The target was ferredoxin, with this sequence: MSVKLQPNMMQNAYDIKICEDYWAYDNESYYIAHVETVCEKYKISPQLLFETIGECFAYLDDVRCEYCGYVCPLQIPADIPYMRSKDSWCCEVCEHAVWREHNHR

The starting minibinder had this sequence: MSPSERERRQEAANRGRQEGYADILAFGVSFVSNGGDVEEGRRRKEEILREYARNLPPPRAESLKRFLDMVFDELAARAAAQ

Predicted structure:
Amino acid sequence: MSVKLQPNMMQNAYDIKICEDYWAYDNESYYIAHVETVCEKYKISPQLLFETIGECFAYLDDVRCEYCGYVCPLQIPADIPYMRSKDSWCCEVCEHAVWREHNHR
Amino acid sequence: MSPSERERRQEAANRGRQEGYADILAFGVSFVSNGGDVEEGRRRKEEILREYARNLPPPRAESLKRFLDMVFDELAARAAAQ
């Protein structure tokens, strides 16, 4: 799996498994059907699912900020093909900091 | 900017990115799972984009739109299969 996960320190092995299964989505099947499958497997609501995976930092390590090299954060699986199609990108932190450095130098 | 300040700002950005999305994502999944009406779904998608996307940084707004497009397409596909 090309998606990397960094769980919150408070997440247990069960929460981590939920995150792994959510991000194992192949972008070929219907997304809602995938989410329904994960929710049924773990007997959780969609609200609890998204709260759980929201605590787990998901990212691509082969898409990097052009200024600082920070990894590419993901919100949903559809972000993966979108971000990989870009020639470059600038993370939120560098975007703000670069503007300030240019204006204060 | 110090490395520790950059790390703190990255963590804050990540947390902010998640706080606005969970409710919207859960709504979209629940709406489709409960067999929501296709036309009502279209209006809700437009309402969500109008309310939330204009206040988001462009990358987050685009991600939200991609999510809602997937939700609407799947809802329409389920309705067509009936």
């Amino acid at each position: 799996m090309s998606v990397k996960l960094q769980p919150n320190m408070m997440q247990n092995a069960y929460d981590i498994k939920i995150c792994e299964d959510y991000w194992a989505y192949d972008n070929e099947s219907y997304y809602i059907a995938h989410v329904e499958t994960v929710c049924e497997k773990y007997k959780i609501s969609p609200q609890l699912l998204f709260e759980t995976i929201g605590e787990c930092f998901a990212y691509l390590d082969d898409v990097r900020c052009e200024y600082c090299g920070y990894v590419c954060p993901l919100q949903i699986p559809a972000d993966i093909p979108y971000m990989r199609s870009k020639d470059s990108w600038c993370c939120e932190v560098c975007e703000h900091a670069v503007w300030r450095e240019h204006n204060h130098r | 900017m110090s490395p520790s300040e950059r790390e703190r700002r990255q963590e804050a950005a990540n947390r902010g990115r998640q706080e606005g999305y969970a409710d919207i994502l859960a709504f979209g999944v629940s709406f489709v799972s409960n067999g929501g009406d296709v036309e009502e779904g279209r209006r809700r998608k437009e309402e969500i984009l109008r309310e939330y996307a204009r206040n988001l940084p462009p990358p987050r707004a685009e991600s939200l739109k991609r999510f809602l497009d997937m939700v609407f397409d799947e809802l329409a596909a389920r309705a067509a299969a009936q």

Nothing here was measured in an experiment; all structures and binding outcomes are computational predictions.

## Step 1: Positions 9 and 25

The predicted outcome of mutating the binder from R to E at position 9 and L to D at position 25 was a wash against the reference, meaning the best design so far, here the starting one. E9 only grazed target V93, where R9 had packed. D25 kept the leucine's contact with target F50 but lost I76. The binder shifted and found new contacts around target Y82, which may have compensated.

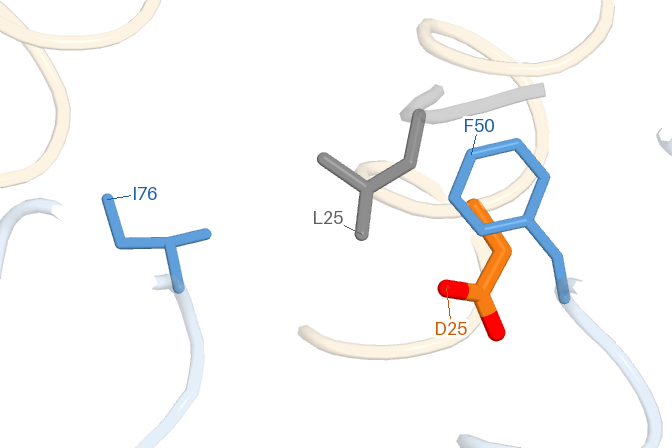
L to D at position 25 beside target F50 and I76, with the old side chain in gray, the new one in orange and target residues in blue. Throughout, dashed lines are the polar contacts of just the one model drawn; the text goes by what most predictions agree on, which may be fewer bonds.

## Step 2: Position 25

On its own, L to W at position 25 was a predicted regression from the reference. This residue, in the binder's first helix, still met target F50 but traded I76 for V35 and P46. The binder moved and lost contacts with target Q47, suggesting that the large ring did not fit the existing arrangement.

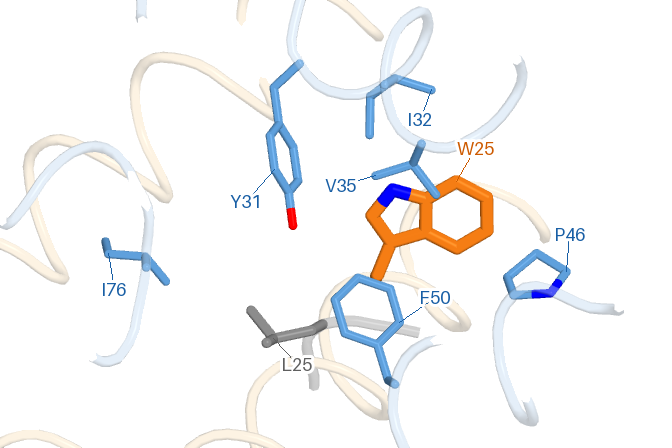
L to W at position 25, with target V35, P46, F50 and I76.

## Step 3: Position 17

The binder was changed from R to H at position 17, with no net effect on predicted binding. Arginine's salt bridge to target E92 and packing against P73 gave way to a hydrogen bond with Q75, plausibly an even trade.

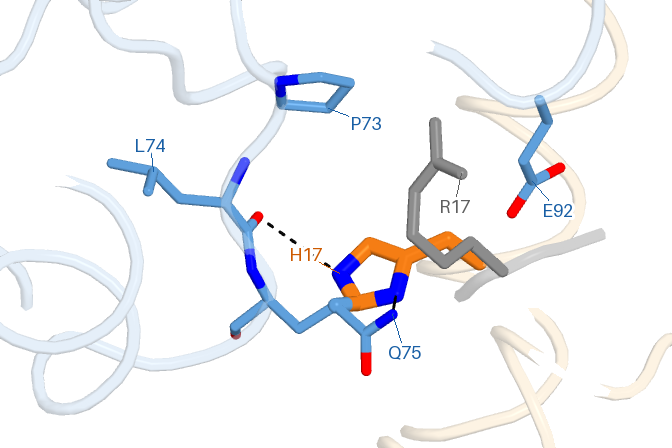
R to H at position 17, with target P73, Q75 and E92.

## Step 4: Positions 21, 25 and 74

Relative to the reference, Y to W at position 21, L to Y at position 25 and E to Q at position 74 made a poorer predicted binder. W21 stayed against target Q75, while Y25 lost target I76. In the third helix, E74 had hydrogen-bonded to the target backbone at Y31, I32 and A33; Q74 no longer bonded to A33. No single mutation could be blamed.

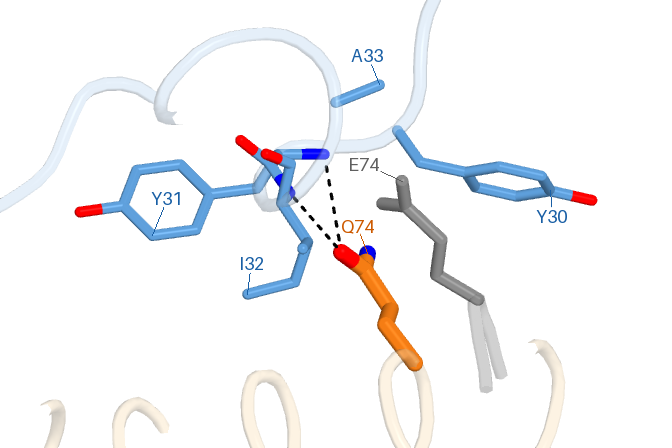
E to Q at position 74, with target Y30, Y31, I32 and A33.

## Step 5: Position 74

For E to L at position 74, the computed outcome was a large loss against the reference. The complex could not be placed reliably, so the new contacts were unknown. A carboxylate suits exposed backbone NH groups near the start of a helix, and leucine's inability to accept those hydrogen bonds was the likely cause.

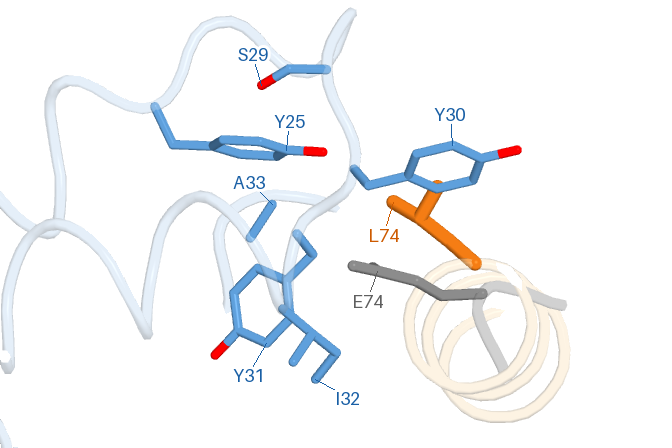
E to L at position 74, laid onto the earlier design's pose, near target Y30, Y31, I32 and A33.

## Step 6: Position 77

Mutating A to E at position 77 brought essentially no predicted change from the reference. Glutamate kept the packing against target Y30 and added a hydrogen bond to it, perhaps worth little in competition with water.

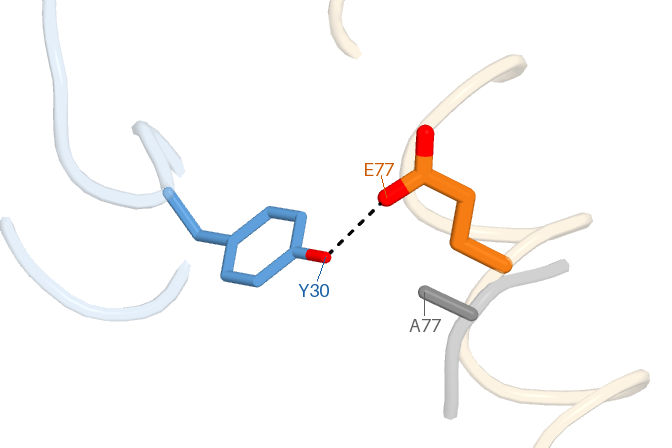
A to E at position 77, with target Y30.

## Step 7: Positions 6, 25 and 63

The binder received R to A at position 6, L to P at position 25 and S to A at position 63. No net effect on modelled binding followed. A6 let go of target C68 and V93, P25 retained only target F50, and A63 exchanged a hydrogen bond to target D79 for packing against Y82. Proline usually strains a helix, but the binder resettled, and new contacts from its I24 and F31 may have offset the costs.

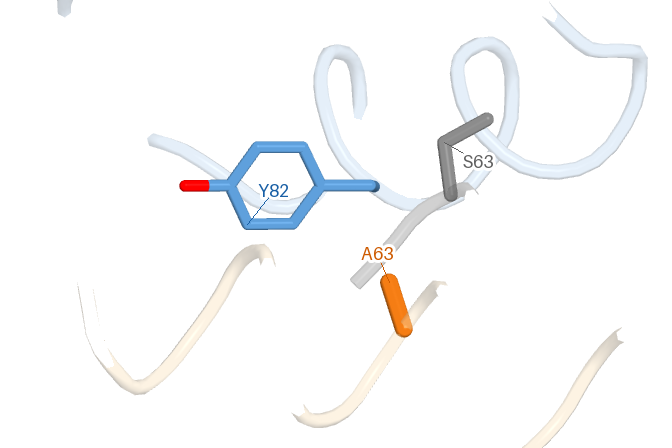
S to A at position 63 beside target Y82, with the old binder laid onto the new pose.

## Step 8: Positions 26 and 70

Compared with the reference, still the starting design, A to E at position 26 and M to E at position 70 weakened predicted binding. In a shifted pose, E26 lay against target Q47 and F50 instead of P46 and Q47. E70 lost methionine's hold on target Y31 and A78. Both mutations put charge beside largely nonpolar surface, a plausible penalty.

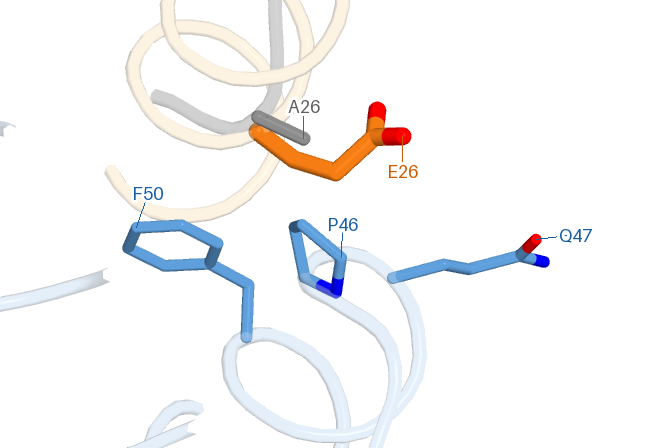
A to E at position 26, with target P46, Q47 and F50.

## Step 9: Position 21

The predicted result of Y to A at position 21 was a gain, and this variant became the reference. Tyrosine had rested against target Q75, whereas alanine hardly reached it. The contacts alone did not explain the improvement.

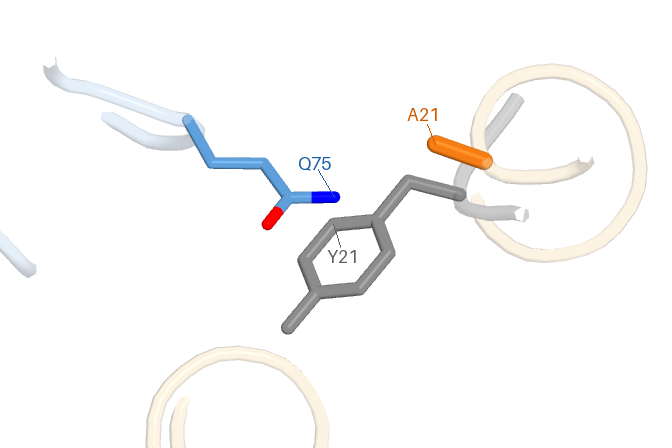
Y to A at position 21, with target Q75.

## Step 10: Positions 18, 25 and 33

Together, Q to N at position 18, L to F at position 25 and S to A at position 33 were a computed regression from the new reference. N18 preserved the contacts with target G54, and F25 reached beyond target F50 to Q75 and I76. A33, lacking a hydroxyl, lost the hydrogen bond to target E36. That loss or the ring's bulk may have outweighed the extra packing.

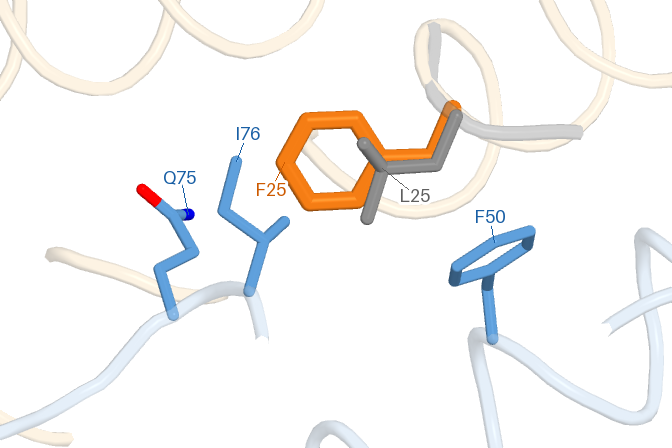
L to F at position 25, with target F50, Q75 and I76.

## Step 11: Positions 25 and 29

The binder was altered by L to Y at position 25 and V to L at position 29, and predicted binding was impaired. Y25 added hydrogen bonds to target Y22 and the Q75 backbone, while L29 left target I32 and V35 and picked up Q47. The pose moved and binder A22 came off target F50, consistent with crowding by two enlarged side chains a helical turn apart.

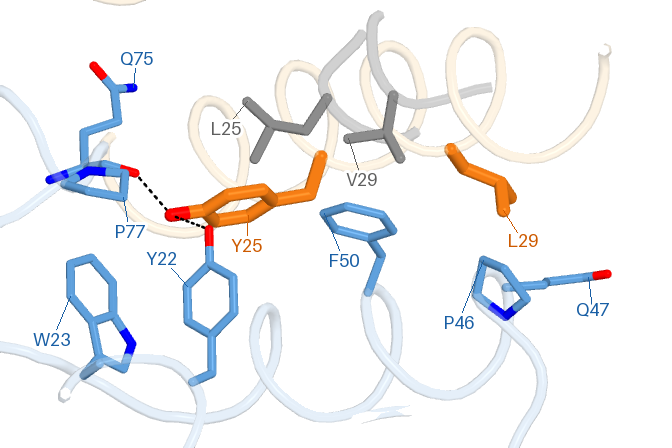
L to Y at position 25 and V to L at position 29, with target Y22, P46, Q47, F50 and Q75.

## Step 12: Positions 66 and 77

Relative to the reference, R to Q at position 66 and A to E at position 77 made a better predicted binder, and both were carried forward. Q66 had no lasting contact, giving up arginine's salt bridge to target D79 and packing against Y82. E77 hydrogen-bonded to target Y30. Since that mutation had been neutral in step 6, removing the arginine may have helped, perhaps by allowing the shift that brought binder N14 onto target P73 and binder Q18 onto target F57.

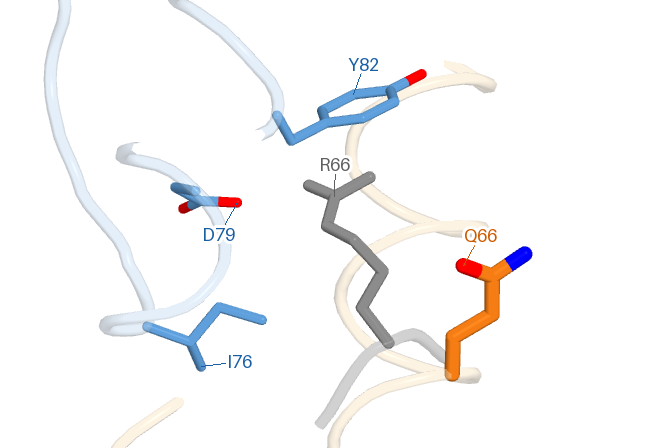
R to Q at position 66, with target I76, D79 and Y82.

## Step 13: Positions 10, 25 and 67

The modelled outcome of Q to R at position 10, L to W at position 25 and F to L at position 67 was a large loss against the updated reference. R10 lost target V93, and the smaller L67 kept target Y31 and I76 but not P77 or A78. W25 again reached target V35 and P46 in a displaced pose, echoing step 2, though all three mutations could have contributed.

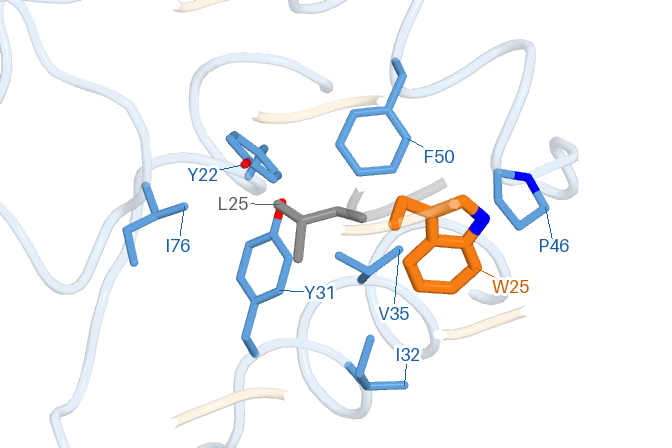
L to W at position 25, with target Y31, I32, V35, P46 and F50.

## Step 14: Positions 6, 10 and 25

Combining R to K at position 6, Q to H at position 10 and L to Y at position 25 gave a steep predicted regression from the reference. All three positions kept their partners, and H10 added target C91. Elsewhere, binder Q18 lost its hydrogen bond to the target A58 backbone, and binder A26 left target F50. These modest changes did not fully explain so large a drop.

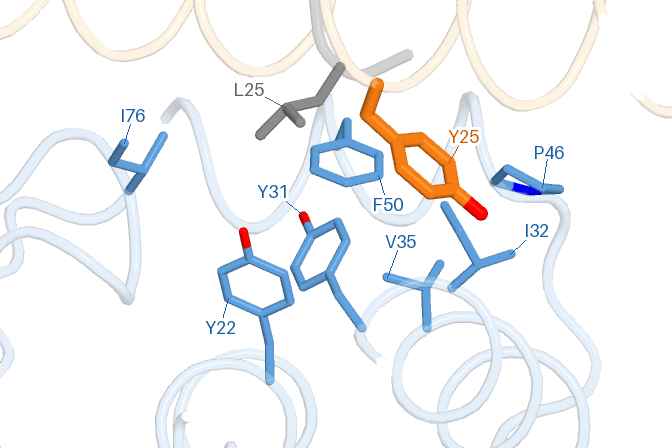
L to Y at position 25, with target residues including Y31 and F50.

## Step 15: Positions 10, 21 and 59

The binder was changed by Q to L at position 10, A to T at position 21 and P to D at position 59. Predicted binding was enhanced, and this design became the reference. L10 offered a nonpolar side chain to the same target residues, Y70 and V93. T21 added a hydrogen bond to target Q75, as did D59 to target Y82. Each looked chemically well matched, but none was tested alone.

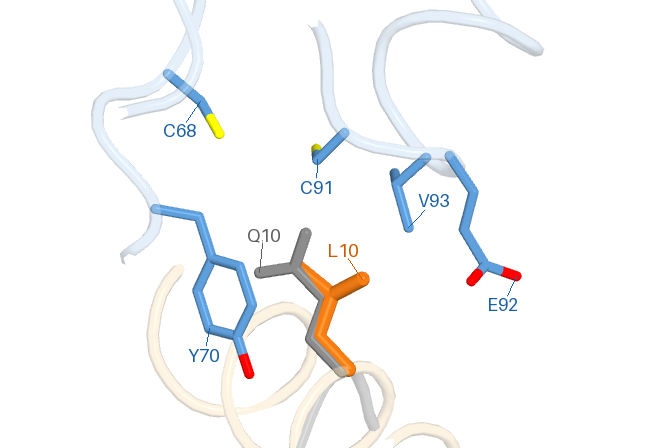
Q to L at position 10, with target residues including Y70 and V93.

## Step 16: Positions 21 and 25

Against that reference, T to A at position 21 and L to W at position 25 made a far poorer predicted binder. A21 lost the hydrogen bond to target Q75, while W25 spread across target F50, I53 and Q75. The binder shifted, and its R15 lost hydrogen bonds to the target backbone at Q6 and E55. Tryptophan, unfavorable by itself earlier, was the likelier culprit.

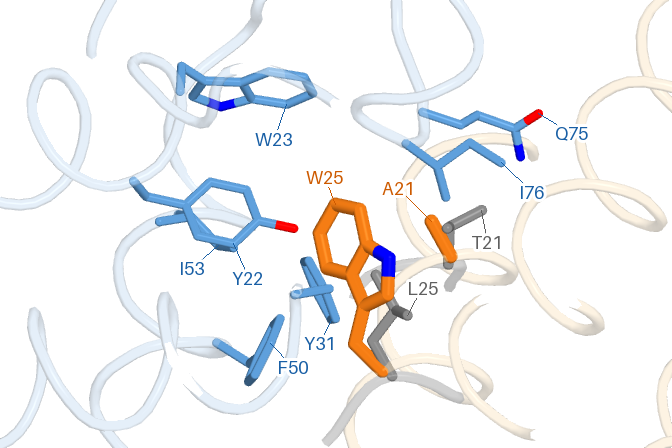
L to W at position 25 and T to A at position 21, with target F50, I53 and Q75.

## Step 17: Positions 17 and 66

For R to V at position 17 and Q to R at position 66, the predicted outcome was a large loss against the reference. V17 touched target Q75 but could not replace the salt bridge to E92, and the restored R66 found no stable partner. Histidine had been tolerated at position 17 in step 3, so the missing bridge may not have been the whole explanation.

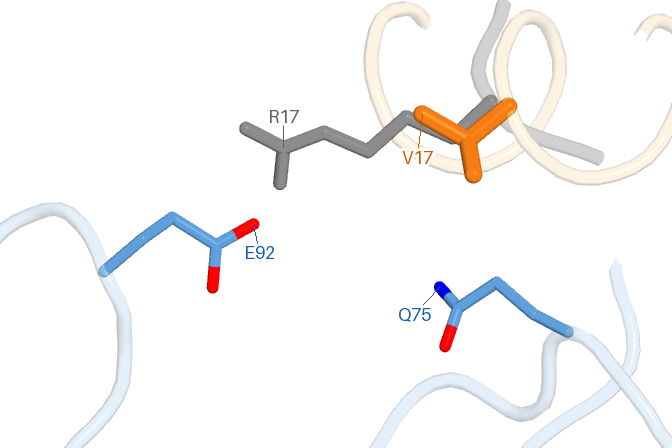
R to V at position 17, with target Q75 and E92.

## What the predictions favored

The best design came from step 15 and was predicted to bind far better than the start. It carried L10, T21, D59, Q66 and E77, in this sequence: MSPSERERRLEAANRGRQEGTADILAFGVSFVSNGGDVEEGRRRKEEILREYARNLPPDRAESLKQFLDMVFDELAERAAAQ

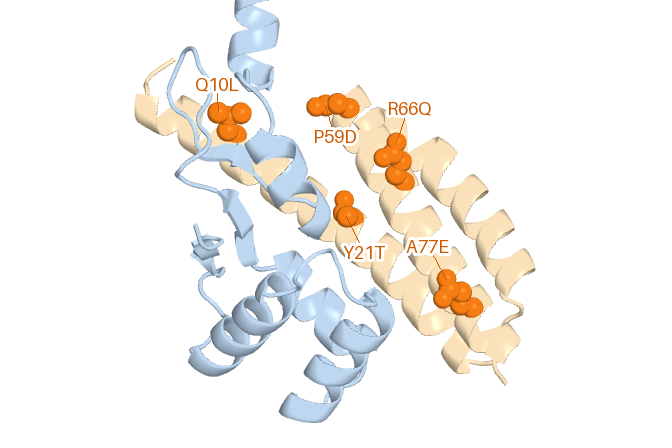
The whole final complex, with the target in pale blue, the binder in pale orange and side chains that differ from the start as orange spheres.

Along the binder's first helix, the predictions favored compact nonpolar residues, A22, L25, A26 and V29, around target F50. The best design also placed leucine at position 10 against target Y70 and V93, arginine at 17 opposite target E92, and glutamine at 18 bonding to the target backbone. Beside target Q75, designs with a small residue at position 21, alanine or threonine, ranked highest.

In the third helix, the clearest preference was for glutamate at position 74, hydrogen-bonding to the target backbone at Y31 and I32. Binder F67 and M70 supplied nonpolar packing against target Y31, while binder D59 and E77 bonded to target tyrosines. Position 66 needed no salt bridge.

The predictions argued against removing the carboxylate at position 74 and, less cleanly, against adding charge at positions 26 and 70 together. They also consistently disfavored aromatic bulk at position 25: variants with aspartate or proline there held level, while every one with phenylalanine, tyrosine or tryptophan fell behind, even when the ring touched more of the target.